User: The target is a response regulator receiver from Rhodomicrobium.

Target sequence: MVEQRALAGARVLIVEDDALSAHVAQEMLAELGCSVTGVAASVDQALHEINNEKQLDCVMLDVRLGRELSSDIATYLLQQNLPFIICSGYDIKLPGMNIPVVDKPYTVAALAQALSLAMTQKAL

Starting minibinder: MLRNFIRLLEMIAALTEREDRIFYFRLAQAVYLRVIQEELSEEERREFEEAKKIYEEYKEELQ

Advisor: All structures and outcomes here are computed predictions, with no experimental confirmation.

User: What is the expected effect of the binder edits R26M and L27Y?

Advisor: They are expected to diminish binding. In the binder's second helix, Met26 removes a positive charge and Tyr27 adds aromatic bulk. Neither design can be placed reliably on the target, so contacts cannot explain the drop. The start remains the running best.

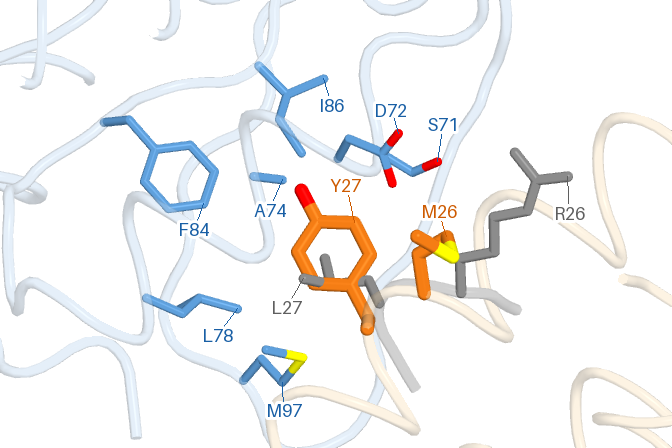
R26M and L27Y near target Ser71, Ala74 and Leu78, with old side chains gray, new ones orange and target residues blue. In every panel, a dashed line is a polar contact in that particular model; a bond that most other predictions lack is treated as absent in the text.

User: Does the variant with M11I and I22Y hold onto the target as well as the start?

Advisor: Yes, about as well, by prediction. It puts a branched side chain in the first helix and an aromatic one in the second. Its position on the target is still uncertain, and neither edit is kept.

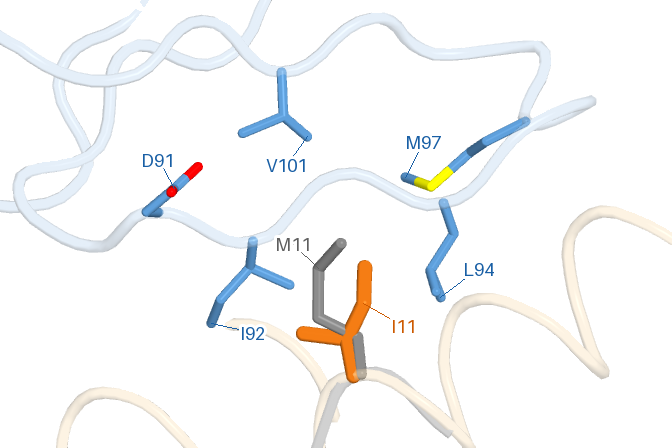
M11I near target Ile92, Leu94 and Met97.

User: Do Y24Q and R34V leave the target bound more firmly?

Advisor: No, less firmly in the prediction. The second helix loses an aromatic ring and a long, charged side chain, but there is no dependable interface to show which matters. Both edits are dropped.

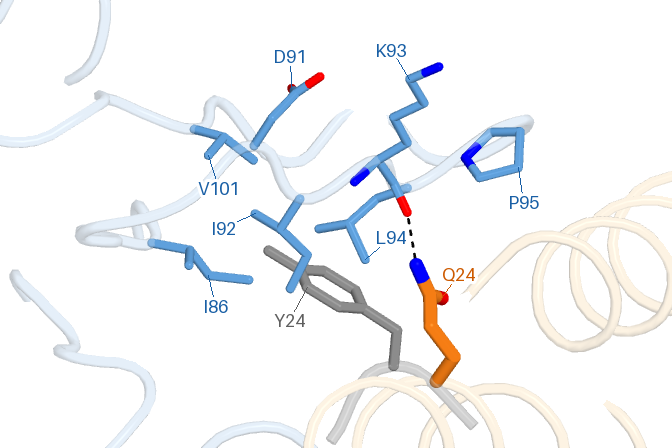
Y24Q near target Ile86, Ile92 and Leu94.

User: What should E19D do to binding?

Advisor: It is expected to have essentially no effect. This second-helix residue keeps its negative charge on a shorter side chain, and the binder's placement stays unresolved. The edit is set aside.

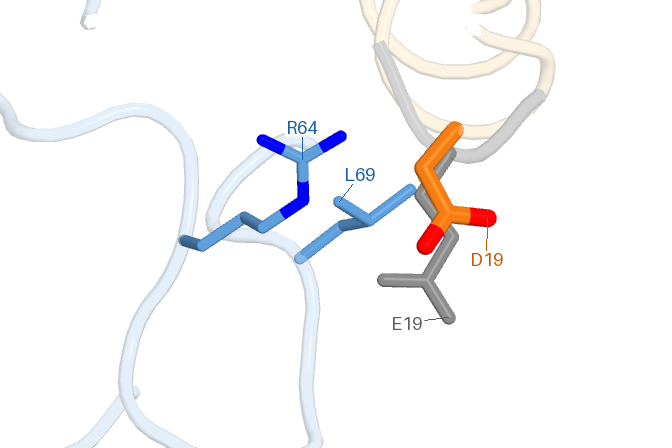
E19D near target Arg64 and Leu69.

User: With R7K and L27A, does the binder hold on as well as before?

Advisor: No, it is predicted to hold on less well. Lys7 preserves a charge in the binder's first helix, while Ala27 trims hydrophobic surface from the second. No trustworthy contacts explain the result, and the start stays the running best.

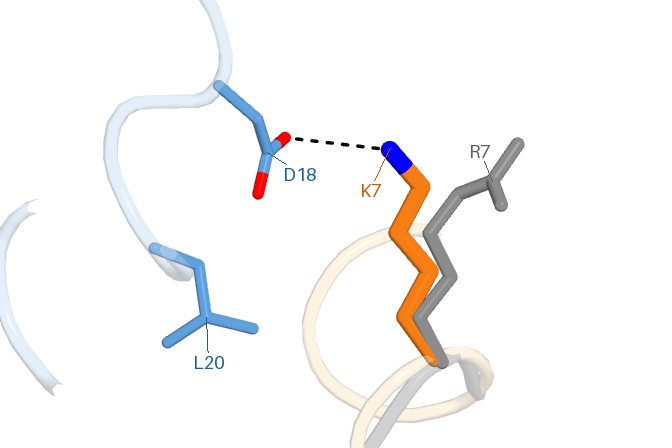
R7K near target Asp18 and Leu20, with the old binder laid onto the new pose.

User: Is the target bound more firmly with N4Q?

Advisor: Yes, more firmly, according to the prediction, and the binder now has a well-defined position. Its Gln4, in the first helix, rests against Asn98 in a target loop. Glutamine carries the same amide as asparagine one carbon farther out, and that reach may help seat the helix. This variant becomes the running best.

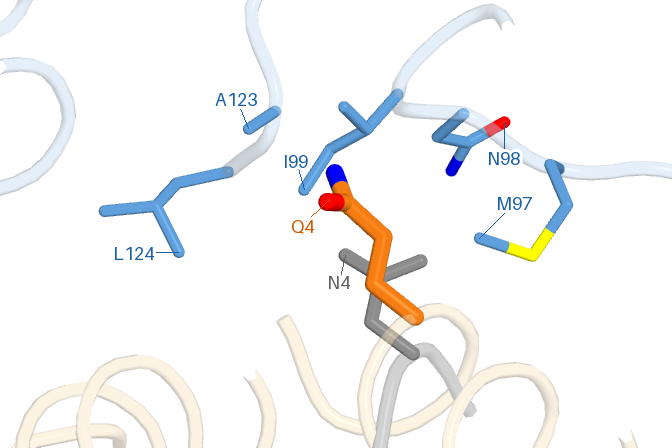
N4Q near target Met97, Asn98 and Ile99.

User: What is the expected effect of Q4Y with M11T?

Advisor: Binding is expected to weaken. In the running best, binder Gln4 meets target Asn98, and binder Met11 lies against target Leu94 and Met97. With a bulky ring at 4 and a small polar group at 11, the placement becomes uncertain again. Either edit could unseat the first helix, and neither is kept.

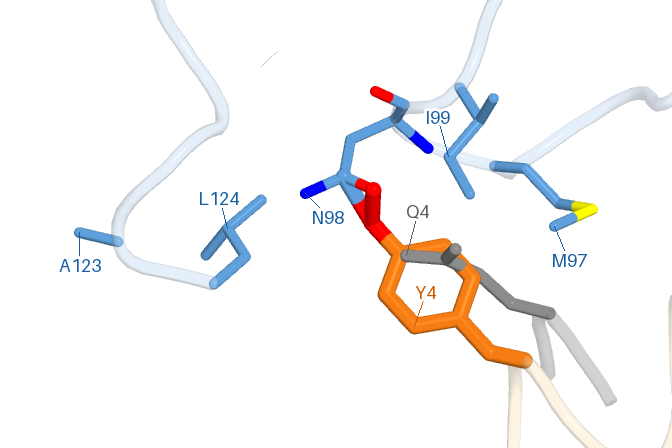
Q4Y near target Met97, Asn98 and Leu124.

User: Does a variant with E19D and R26E hold on as well as the running best?

Advisor: Yes, and it is predicted to hold even better. Binder Asp19 keeps the contact Glu19 has with target Leu69 and adds a salt bridge to target Arg64. Binder Glu26 hydrogen-bonds to target Ser71, just as arginine does.

The salt bridge is a plausible contributor, but the edits come together, and E19D alone makes little difference in the poorly placed starting design. Both join N4Q in the running best.

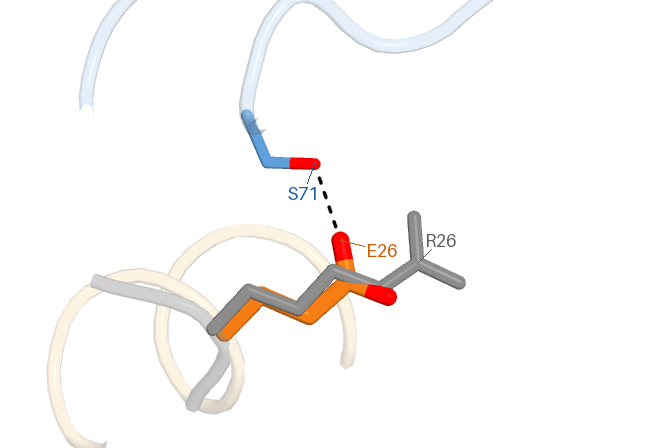
R26E beside target Ser71.

User: Does Q29E leave the target more firmly bound?

Advisor: No, less firmly, as modelled. Neither glutamine nor glutamate makes a lasting target contact from this second-helix position. Elsewhere, binder Leu15 loses contact with target Tyr90, so the added charge may act indirectly. The edit is dropped.

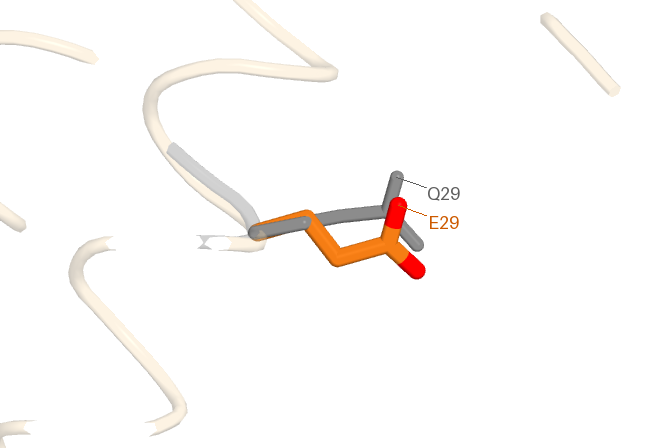
Q29E, with no target residue close enough to draw.

User: How is K53R expected to affect binding?

Advisor: It is expected to leave binding about the same. The swap preserves a positive charge in the third helix, where neither side chain steadily engages the target. The binder keeps Lys53.

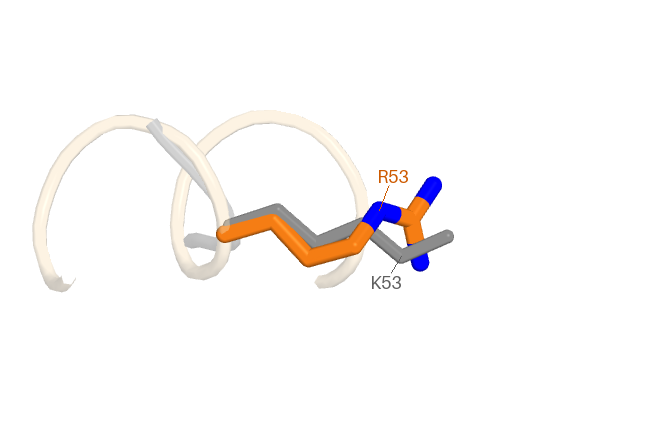
K53R, with no target residue within drawing range.

User: Does the L8Y variant hold on as well as before?

Advisor: No, its predicted hold is far weaker. Binder Leu8, in the first helix, only grazes target Met97, whereas tyrosine lies against target Ile92, Lys93, Leu94 and Pro95. The binder shifts and gains hydrogen bonds to target Tyr90 and Ser88.

Meanwhile, binder Gln4 leaves target Asn98, and binder Arg7 loses both target Met97 and its hydrogen bond to the Pro95 backbone. The ring seems to pull the binder into a poorer arrangement despite the new contacts. Leu8 stays.

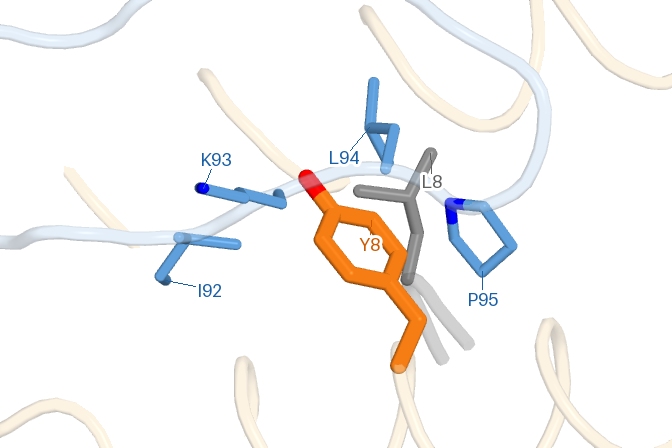
L8Y near target Ile92, Lys93, Leu94 and Pro95, with the old binder laid onto the new pose.

User: Do D19N and L27G give a firmer grip than the running best?

Advisor: No, the computed grip is much weaker, and the binder has no reliable placement. Asn19 removes the charge that pairs with target Arg64. Gly27 removes the side chain that meets target Leu78 and Ile99, and glycine also tends to destabilize helices. Either edit could be responsible, and both are discarded.

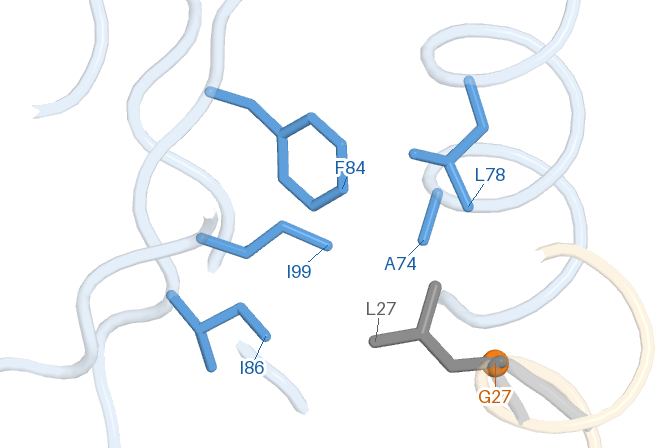
L27G near target Ala74, Leu78 and Ile99, with the variant laid onto the earlier design's pose.

User: What effect is expected from E38D?

Advisor: It is expected to diminish binding greatly. This binder loop residue has no steady contact before or after, yet the binder shifts. Its Gln4 and Arg7 lose their contacts with target Pro95, Met97 and Asn98, while new ones form with target Leu94, Tyr90 and Leu61. The losses resemble those with L8Y, but local contacts do not explain the movement. Glu38 stays.

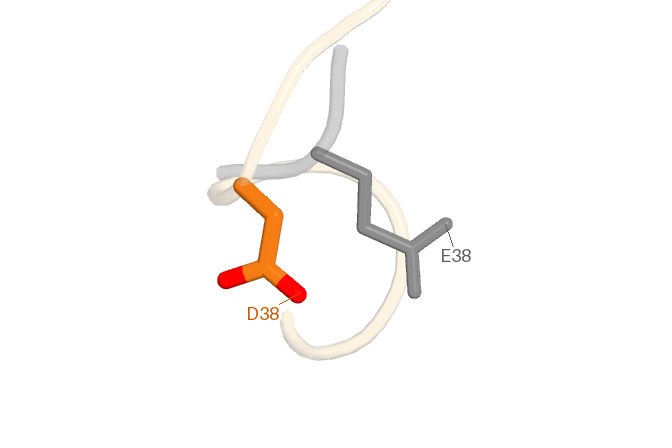
E38D, with the old binder laid onto the new pose and no target residue near enough to draw.

User: Does the binder hold on as well with M11V?

Advisor: No, less well in the prediction. Valine touches target Ile92 and Leu94, as methionine does in the running best. Elsewhere, binder Gln4 gains target Leu124, but binder Leu27 loses target Ile99, and binder Arg34 loses a hydrogen bond to target Asn81. A short, branched side chain may fit this hydrophobic patch less comfortably. Met11 stays.

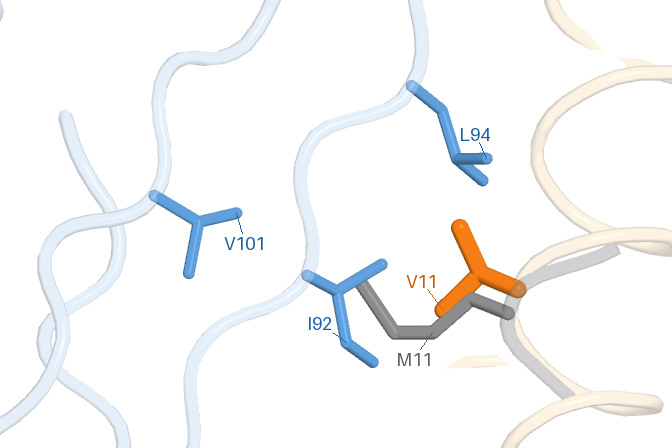
M11V near target Ile92, Leu94 and Val101.

User: Is the target held more firmly with I22K and E26R?

Advisor: No, it is modelled as less firmly held. Binder Ile22, in the second helix, sits against target Leu69, which lysine only brushes. Binder Arg26 trades the hydrogen bond to target Ser71 for a salt bridge to Asp72. Binder Arg34 gains target Leu124, and binder Leu27 loses target Ile99. Poorer hydrophobic packing may outweigh the new charge pair, though the edits are not separated. Neither is kept.

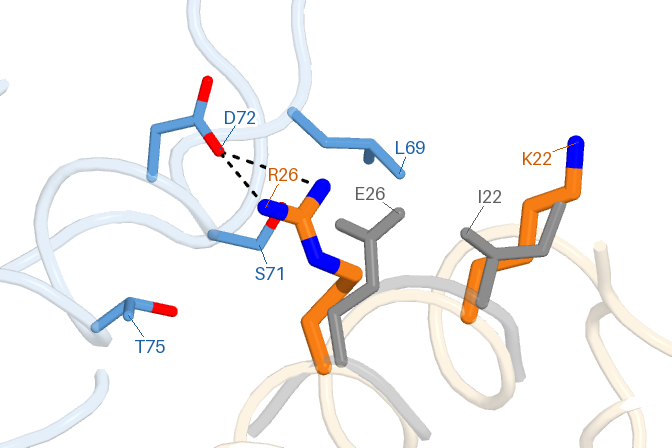
I22K and E26R near target Leu69, Ser71 and Asp72.

User: What should A30N and R34L do to binding?

Advisor: They are expected to weaken it sharply. In the second helix, binder Ala30 sits against target Thr75, and binder Arg34 hydrogen-bonds to target Asn81 and the Leu78 backbone. The variant cannot be positioned with confidence. Asparagine may crowd Thr75, and a leucine side chain cannot form those bonds. Both edits are dropped.

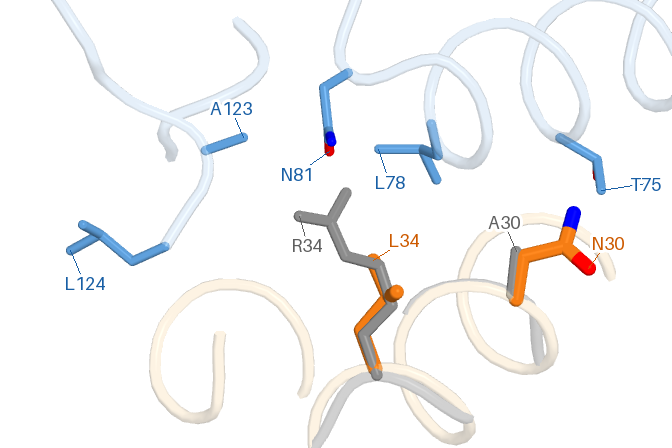
A30N and R34L near target Thr75, Leu78 and Asn81, with the variant laid onto the earlier design's pose.

User: Does the M11Y variant keep as good a hold?

Advisor: No, it is predicted to hold less well. Tyrosine retains target Ile92 and Leu94, reaches Met97 and Val101, and hydrogen-bonds to the Leu94 backbone, while binder Leu27 loses target Ile99. These contacts do not readily explain the decline, though flexible methionine may suit the patch better than a rigid ring. The running best is unchanged.

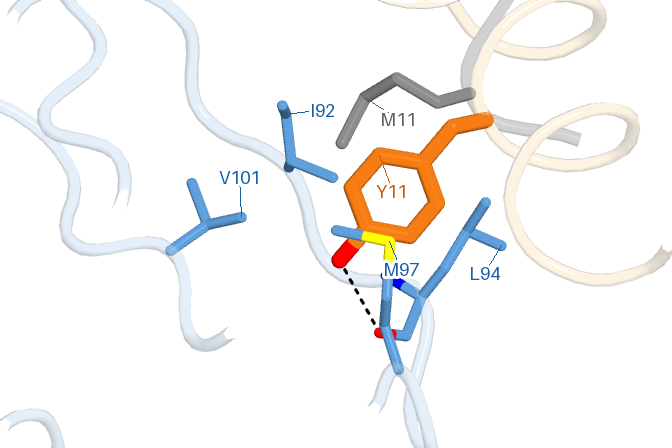
M11Y near target Ile92, Leu94, Met97 and Val101.

User: Do R7L and I22L leave the target bound more firmly?

Advisor: Yes, far more firmly, by prediction. Binder Arg7 touches target Leu94 and Met97 and hydrogen-bonds to the Pro95 backbone, whereas Leu7 settles against Gly96 and Met97. Binder Leu22 keeps the contact with target Leu69.

Elsewhere, binder Gln4 gains a hydrogen bond to the target's Gly96 backbone, and binder Phe23 and Val31 reach target Leu61 and Leu124, respectively. Binder Leu27 loses target Leu78 and Ile99, so losing Ile99 is a doubtful explanation for the earlier declines. Leucine favors helices and may seat both of these better, but neither edit can be credited alone. Both are kept.

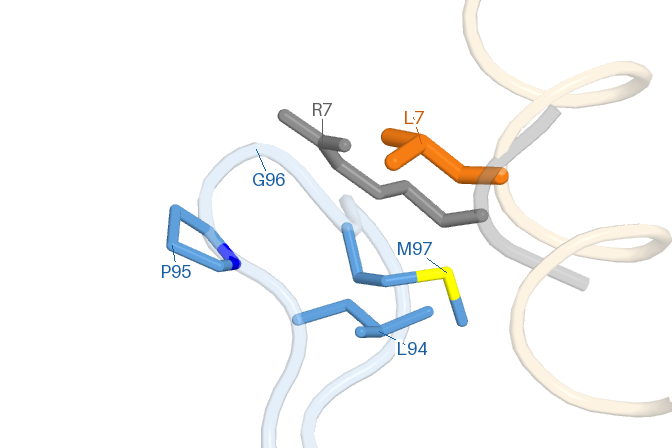
R7L near target Leu94, Pro95, Gly96 and Met97.

User: Which design is best overall?

Advisor: The one carrying N4Q, R7L, E19D, I22L and R26E. It has a confidently modelled interface and is predicted to bind far better than the start.

Final sequence: MLRQFILLLEMIAALTERDDRLFYFELAQAVYLRVIQEELSEEERREFEEAKKIYEEYKEELQ

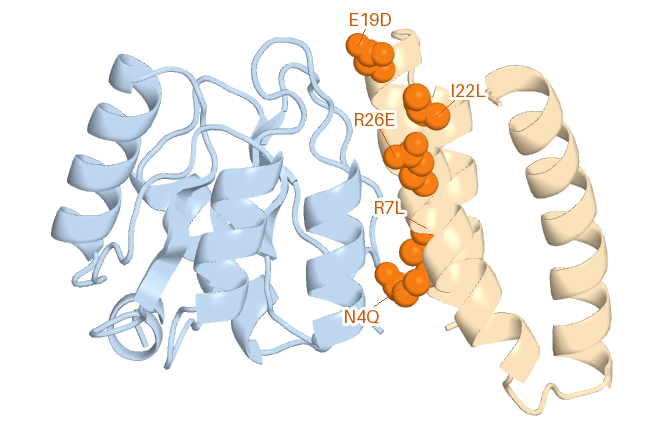
The final complex, with the target pale blue, the binder pale orange and side chains that differ from the start as orange spheres.

User: What does this target want from a binder?

Advisor: The predictions favor a first helix lying along the target loop from Ile92 to Asn98. It offers glutamine at 4 for backbone hydrogen bonds, with leucine at 7 and flexible methionine at 11 for packing. Just beyond it, binder Leu15 covers target Tyr90 and Ile92.

On the second helix, they favor aspartate at 19 for target Arg64, an aliphatic residue at 22 for Leu69, and a hydrogen-bond partner at 26 for Ser71, even glutamate near the like-charged Asp72. These preferences, like the one at 7, rest on paired edits. Binder Phe23, never varied, contacts target Leu61, Val63, Ala74 and Ile86. Around it, binder Tyr24 hydrogen-bonds to target Tyr90, and binder Leu27, Ala30 and Arg34 meet target Ala74, Thr75 and Leu124, respectively.

The predictions disfavor tyrosine at 8, valine or tyrosine at 11, and the paired edits that replace binder Leu27 or Ala30 and Arg34. They also disfavor Q29E and E38D, so a position without steady target contact is not necessarily free to change.